A minibinder for a PadR family transcriptional regulator

The target is a PadR family transcriptional regulator from the Terrabacteria group, possibly just one domain of the protein. The site spans helices, strands and loops, and combines exposed aromatic rings with several positively charged side chains.

The target sequence is: MTEQANILMNLKQEMNRGTLVLAVLCQLDEPRYGYALIERCQEVGLDVDQNTLYPLLRRLEKQGLCESIWQVEANRPRHYYKISSLGIEVRRTLIQDYKQLERALHELIKTQSP

The starting binder, 86 residues long, is: SKKREKLIRKIVRIFKAQLKALEKALKNGEVSEEQLKNAEGIVVNLEKLIKSFEEGEVLGSLRDDVLDALFYAYDILEEYKERRAQ

Predicted structure:
């Protein structure tokens, strides 16, 4: 792995971190388990894996933005997440903040020379 | 101890890599019986690790790392069952 490739990967992860919370909260109107969220993110072009997503879900639950739903089927527990009432309100604000961020970044990007 | 914690983190990292390989095989439709047996063994080992922590060990982020790996393992195995049932 080249040093430049590692630097770029780390910078992309920094850039994506703030958007991943919104992407996850937008999927949790219905109960979902962690891997389903990974697959959907990847389908829409968000490069996320288990090392990022499962810790994020735990943090969102601890912050009260989503709720755990445990079901026991067969011999193994199933752990679903669903957005909480607080999560819905926070998501609404994050959507508006994202739109403002996009506009702000667009202003800076359009001043860049090729 | 720090030595035990370092070993557990290494083991969890290895298990996650094996589960990732199973995930790739699942997406390609190429899951072997050996990979499934290994994944079931990973679940058993992670459950034993969690149980050992509940018996009095101070954990910090290590318990969380083990739980994250366990939930990933559960999800991948359930995904396999669901796809095979179709």
């Amino acid at each position: 792995m080249t040093e430049q490739a590692n630097i770029l990967m780390n910078l992309k992860q920094e850039m994506n971190r703030g958007t991943l919370v919104l992407a996850v909260l937008c999927q949790l109107d219905e109960p979902r388990y962690g891997y389903a969220l990974i697959e959907r993110c990847q389908e829409v072009g968000l490069d996320v894996d288990q090392n990022t997503l499962y810790p994020l879900l735990r943090r969102l639950e601890k912050q009260g933005l989503c709720e755990s739903i445990w079901q026991v089927e067969a011999n193994r527990p199933r752990h679903y997440y669903k957005i909480s009432s607080l999560g819905i309100e926070v998501r609404r604000t994050l959507i508006q903040d994202y739109k403002q961020l996009e506009r702000a970044l667009h202003e800076l990007i359009k001043t860049q020379s090729p | 101890s720090k030595k035990r914690e370092k070993l557990i983190r290494k083991i969890v990292r290895i298990f996650k890599a094996q589960l990732k390989a199973l995930e790739k095989a699942l997406k390609n439709g190429e899951v072997s019986e050996e990979q499934l047996k290994n994944a079931e063994g990973i679940v058993v080992n992670l459950e034993k690790l969690i149980k050992s922590f509940e018996e009095g060990e101070v954990l910090g982020s290590l318990r969380d790392d083990v739980l994250d790996a366990l939930f990933y393992a559960y999800d991948i195995l359930e995904e396999y069952k669901e796809r095979r049932a179709q």

Every structure and every change in binding here comes from computation, with nothing measured.

The binder meets the site mainly through its third helix. Near the middle, its D75 hydrogen-bonds to the target's Y54 and to the backbone of G34 and Y35, while its F71 and Y72 rest against Y54. Farther out, it forms salt bridges with the target's E39, R58, R76 and R78. Each round edits the running best, initially this design, and is compared with it.

We begin with L59P and I76L, and predicted binding is essentially unchanged. The binder's position 59, in a loop, makes no lasting contact either way, and leucine at 76 leans on the target's Y35 as isoleucine did. A hydrogen bond from the binder's E23 to Y35 disappears without evident net cost. We keep the starting design.

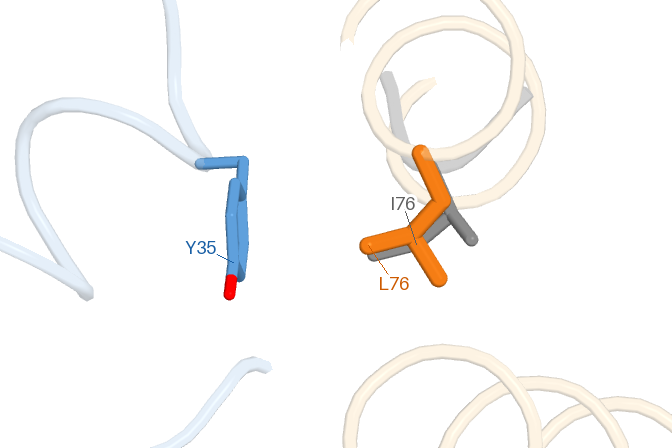
I76L beside the target's Y35, with the old side chain in gray, the new one in orange and target residues in blue. Throughout, dashed lines are the polar contacts of just the one model drawn; some don't hold up in repeat predictions, and the text doesn't count them.

Round two tries K20L and D75M, and the design underperforms badly in silico. No reliable bound structure emerges, so we have only the old contacts to reason from. The binder's K20 just grazed the target's D49 and Q50, but methionine at 75 cannot reproduce aspartate's hydrogen bonds, making it the likelier cause.

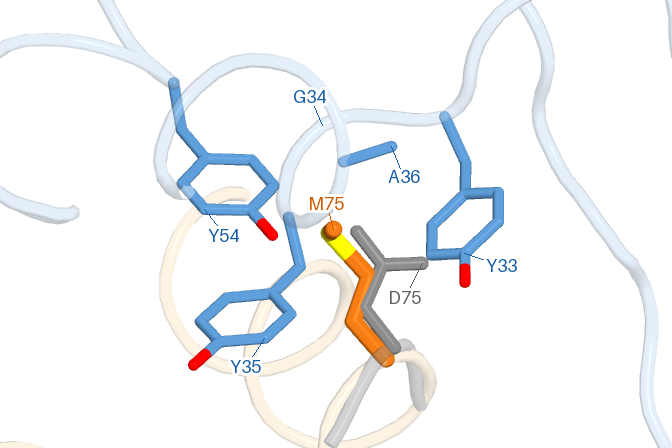
D75M laid onto the earlier design's pose, with the target's Y33, G34, Y35 and Y54.

With K16E and D75Q in round three, predicted binding is far weaker, and the binder's placement is uncertain. Its K16, in the first helix, had hydrogen-bonded to the target's N51. Glutamine at 75 is polar, but longer than aspartate and uncharged, so it may suit the target's backbone NH groups poorly.

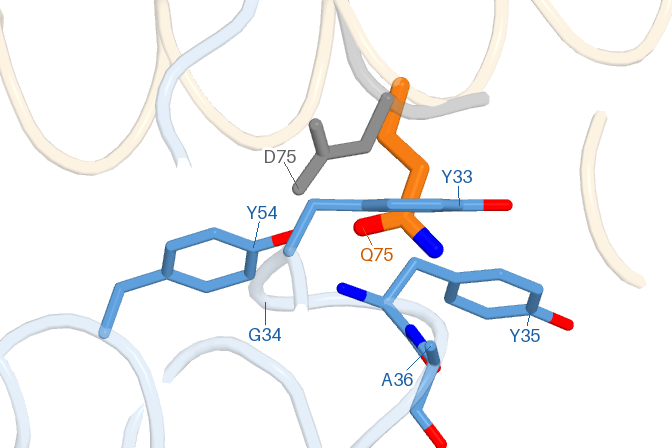
D75Q laid onto the earlier design's pose, near the target's G34, Y35 and Y54.

Round four, K81F with R83K, is predicted to weaken binding sharply, leaving no dependable complex. Near the binder's end, K81 had no stable contact and R83 paired with the target's E39. Lysine preserves that positive charge, so the contacts do not readily explain so large a loss.

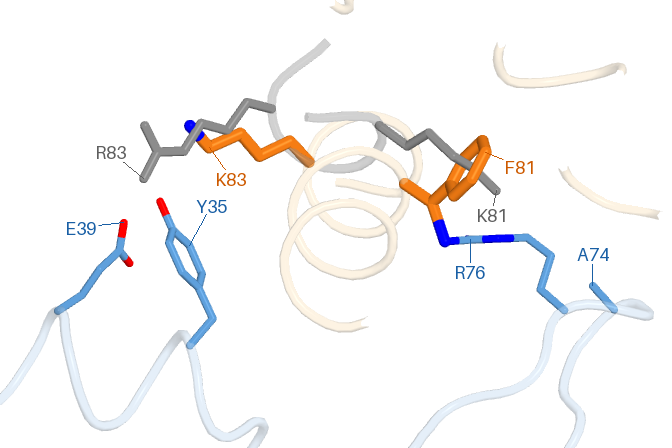
K81F and R83K, with the target's Y35, E39, A74 and R76.

In round five we have D68G and E82Q, and the modelled interface deteriorates. The binder's D68 lay against the target's Y54 and P55 and formed a salt bridge with R58; glycine only brushes Y54, and may also loosen the helix. At 82, a salt bridge with the target's R78 gives way to a hydrogen bond with E73. The binder's D75 gains a backbone hydrogen bond involving R78, apparently too little to compensate.

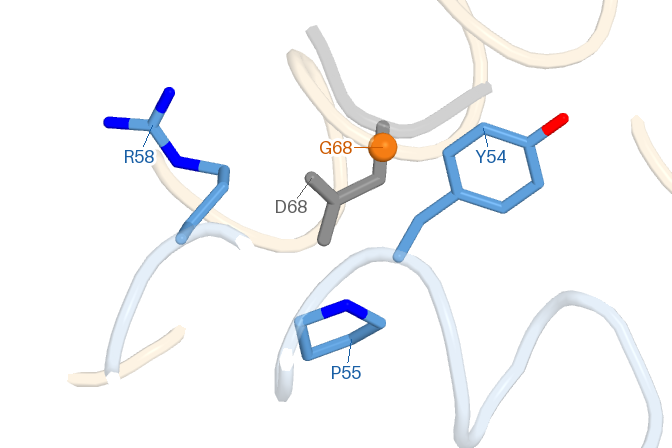
D68G beside the target's Y54, P55 and R58.

Round six brings K48Y and Y72E, and the design is predicted to bind much worse, with no trustworthy placement. K48, in the binder's second helix, had no regular partner, whereas Y72 rested on the target's Q50 and Y54. Exchanging that ring for a charge is the more plausible culprit.

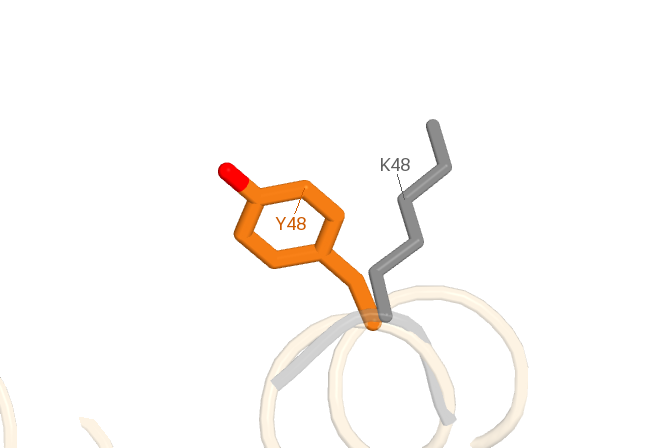
K48Y laid onto the earlier design's pose, with no target residue near enough to draw.

Next come I76P and E78D, and predicted binding falls steeply. The complex cannot be modelled with confidence. The binder's E78 only skimmed the target's R76 and R78, but I76 touched Y35, and a proline there probably distorts the helix immediately after D75.

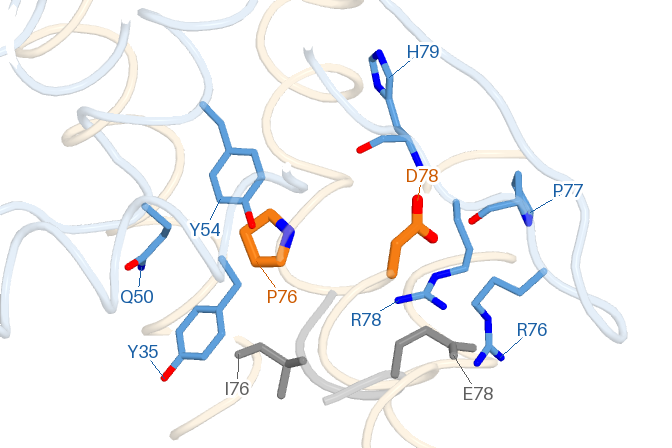
E78D and I76P laid onto the earlier design's pose, with target residues including Y35, R76 and R78.

Round eight, D75E with E79P, underperforms by a wide margin in silico and yields no convincing complex. Glutamate keeps the charge at 75 but may overreach aspartate's partners. Proline removes the binder's E79 hydrogen bond to the target's Y33 and its contact with Y35, and likely disturbs the helix. Either could suffice.

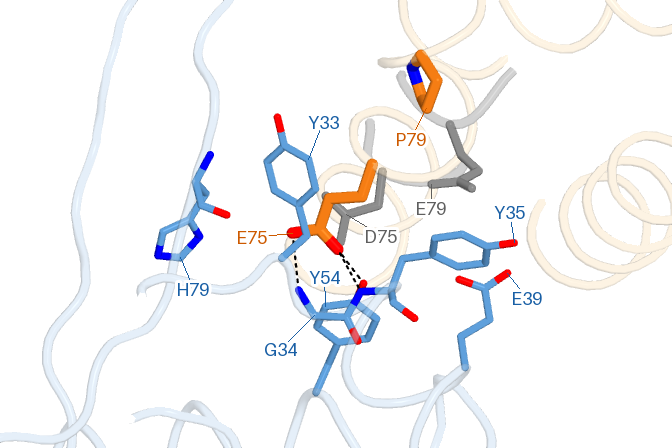
D75E and E79P, with target residues including Y33, G34, Y35 and Y54.

Round nine introduces D68F and E78Y, and the modelled interface improves. Phenylalanine gives up the salt bridge with the target's R58 but lies against Y54, P55 and R58. Tyrosine at 78 turns a glancing contact into packing with the target's Y33 and R78, while the binder's E82 loses its salt bridge to R78. Rings stack well with other rings and with arginine, which may outweigh the lost charge pairs. Both edits enter the running best.

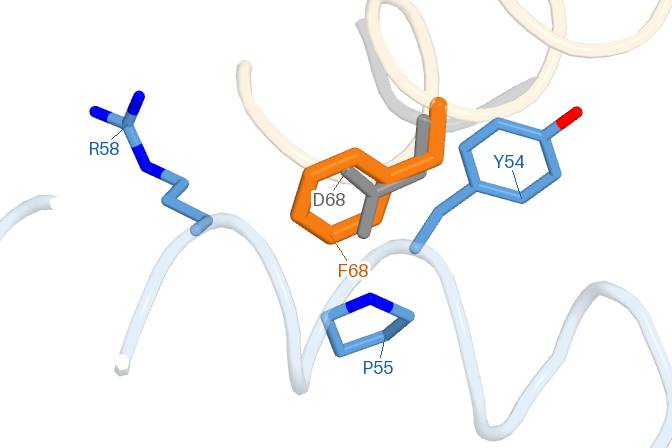
D68F against the target's Y54, P55 and R58.

Round ten combines F71Y and I76L, which are predicted to strengthen binding. The binder's ring at 71 still sits among the target's Y54, W70 and H79, and leucine still meets Y35. The visible changes are elsewhere: the binder's Y78 and E79 stop resting on the target's Y33, and Y78 gains contact with E73 and hydrogen bonds to the backbone of E73 and R76. Round one hints that F71Y matters more, but neither edit is tested alone. We carry both forward.

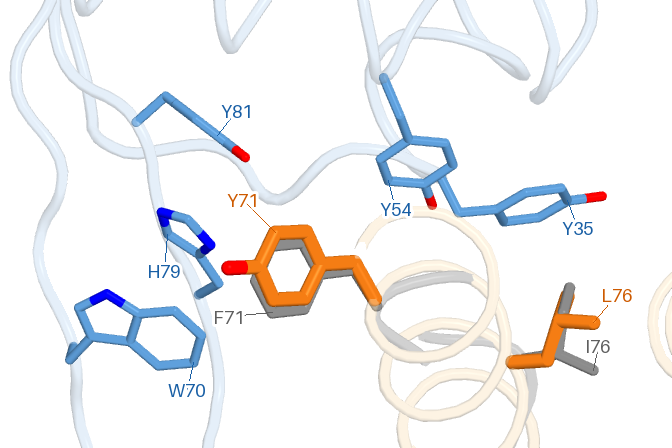
F71Y and I76L, with target residues including Y35, Y54, W70 and H79.

For E23V and D64Y, in round eleven, predicted binding is much weaker and no clear arrangement emerges. The binder's E23 both touched and hydrogen-bonded to the target's Y35, and its D64 formed a salt bridge with R58. Polar contacts are thus removed from separate parts of the site at once.

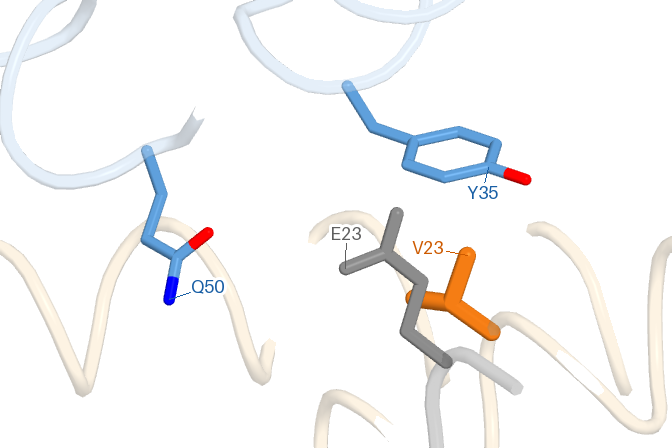
E23V near the target's Y35 and Q50.

Round twelve makes F68D and Y78H, and the design performs about equally in silico. Aspartate recovers its salt bridge with the target's R58 and still touches Y54 and P55. Histidine lies against the target's E73, R76 and R78, retaining the hydrogen bond to P77's backbone but not those to E73 and R76. The binder's K20 gains a hydrogen bond to the target's Q50, while its E82 sits near the like-charged E73. Phenylalanine at 68 seems dispensable in this combination, but the running best stands.

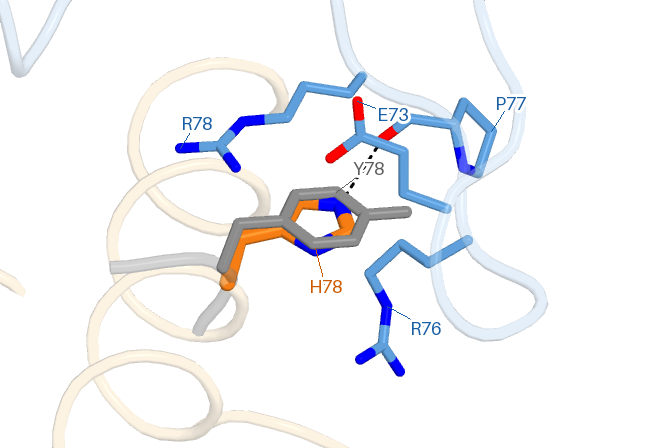
Y78H among the target's E73, R76, P77 and R78.

Y71G and Y78R follow, and the modelled interface deteriorates severely, with no credible docking. Glycine removes the ring nestled against the target's Y54, W70 and H79. Arginine replaces another ring and would bring positive charge toward the target's R76 and R78. Both plausibly contribute.

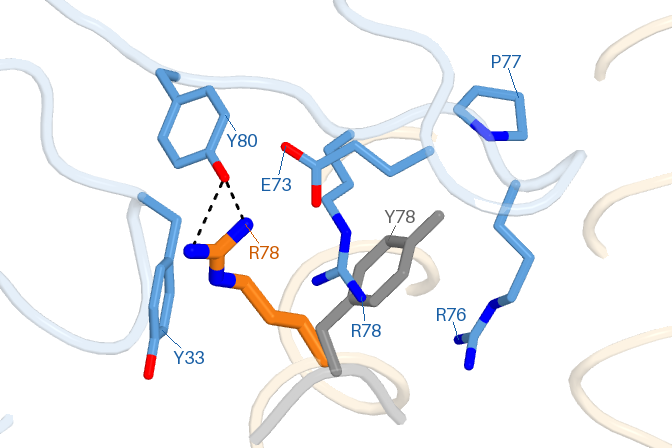
Y78R with target residues including E73, R76, P77 and R78.

In round fourteen, F68Y and R83M are predicted to weaken binding greatly, and the binder's position is unresolved. Tyrosine adds only a hydroxyl to the ring facing the target's Y54, P55 and R58, while methionine abolishes the salt bridge to E39. Together with round four, this casts suspicion on losing the binder's R83, without isolating it.

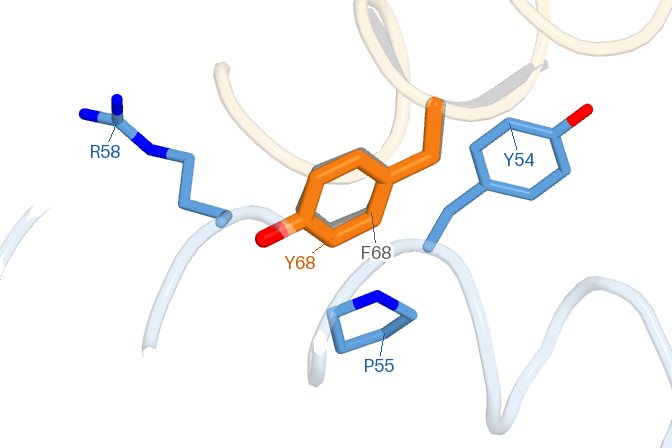
F68Y beside the target's Y54, P55 and R58.

Round fifteen pairs D64Y with E79Q, and the result is predicted to bind far worse, without a reliable complex. Glutamine could in principle keep the hydrogen bond to the target's Y33 and ease repulsion from E39. Tyrosine at 64 forfeits the salt bridge with R58, as in round eleven, so it is the stronger suspect.

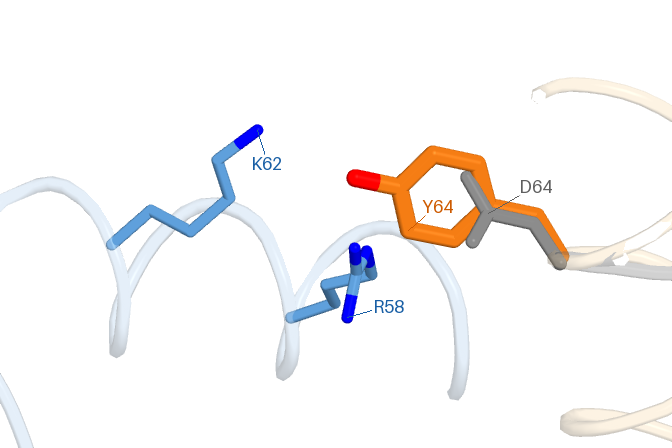
D64Y laid onto the earlier design's pose, near the target's R58 and K62.

Round sixteen tests G60E and L67E, and the design outperforms the running best in silico. Neither of these third-helix positions had a lasting contact. Now E60 forms a salt bridge with the target's K62, and E67 with R58, suggesting that this positive patch had room for more acidic partners. The binder's D64 keeps its salt bridge but no longer nestles against R58; its Y78 leaves the target's E73 and, with E79, settles against Y33. Both edits are kept.

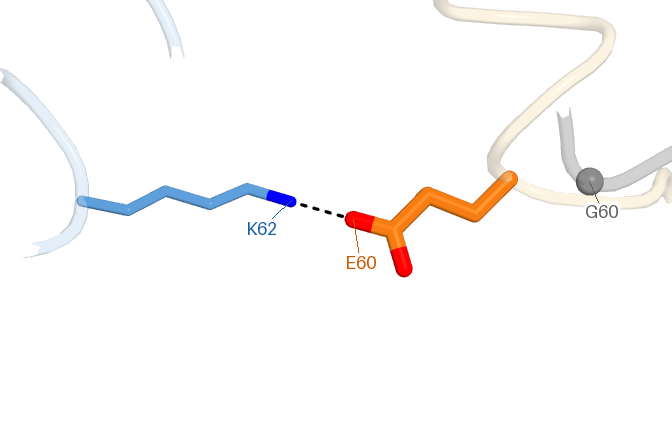
G60E with the target's K62.

With L22F and Y74E in round seventeen, predicted binding holds level. The binder's position 22 stays out of contact. At 74, packing against the target's R76 and P77 is exchanged for a salt bridge with R76, which also swaps the binder's E40 for E47 as a partner. The trade looks even, and neither edit is retained.

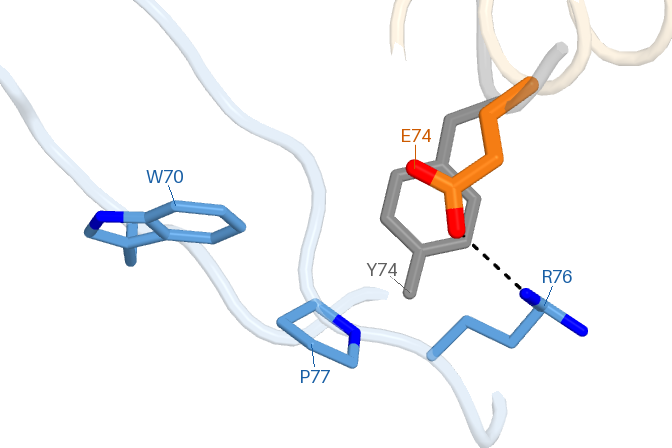
Y74E near the target's W70, R76 and P77.

Round eighteen, E23T with K81I, underperforms heavily in silico, with no believable bound structure. The binder's K81 scarcely reached the target's A74, whereas threonine at 23 may be too short to meet Y35 as glutamate did. Round one lost that hydrogen bond without a net penalty, so packing or charge may matter more.

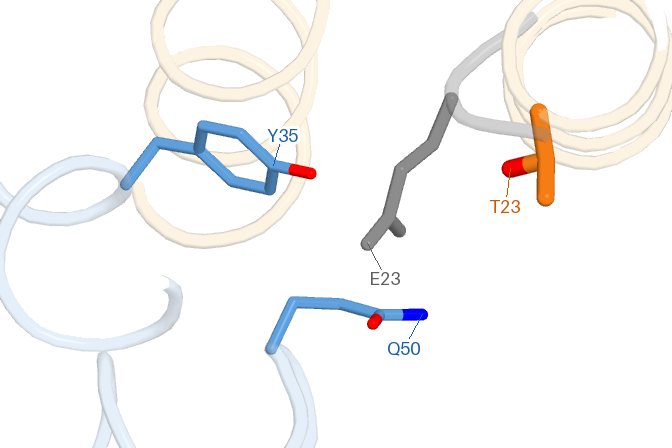
E23T laid onto the earlier design's pose, near the target's Y35 and Q50.

The best design overall comes from round sixteen and carries G60E, L67E, D68F, F71Y, I76L and E78Y. Its interface is modelled with confidence, and it is predicted to bind far better than the start.

Its sequence is: SKKREKLIRKIVRIFKAQLKALEKALKNGEVSEEQLKNAEGIVVNLEKLIKSFEEGEVLESLRDDVEFALYYAYDLLYEYKERRAQ

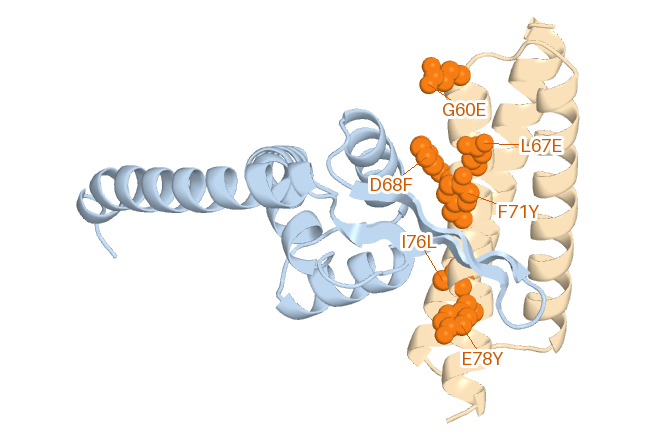
The final complex, with the target in pale blue, the binder in pale orange and the side chains that differ from the start as orange spheres.

So what does this target want? Bearing in mind that the edits came in pairs, the predictions favor an intact third helix with aspartate at 75, hydrogen-bonded to the target's Y54 and the backbone of G34 and Y35. Around it they favor rings at binder positions 71, 72 and 78, facing the target's aromatic residues and arginines, and leucine or isoleucine at 76 against Y35. Phenylalanine or aspartate can serve at 68, and tyrosine or glutamate at 74.

Toward the edges, they favor acids at binder positions 60, 64 and 67 for the target's R58 and K62, and keeping the binder's E23 by Y35, E79 by Y33 and R83 by E39. They argue against replacing the binder's D75, putting proline at 76 or 79, cutting 68 or 71 back to glycine, placing tyrosine at 64, or pointing a positive charge from 78 at the target's arginines.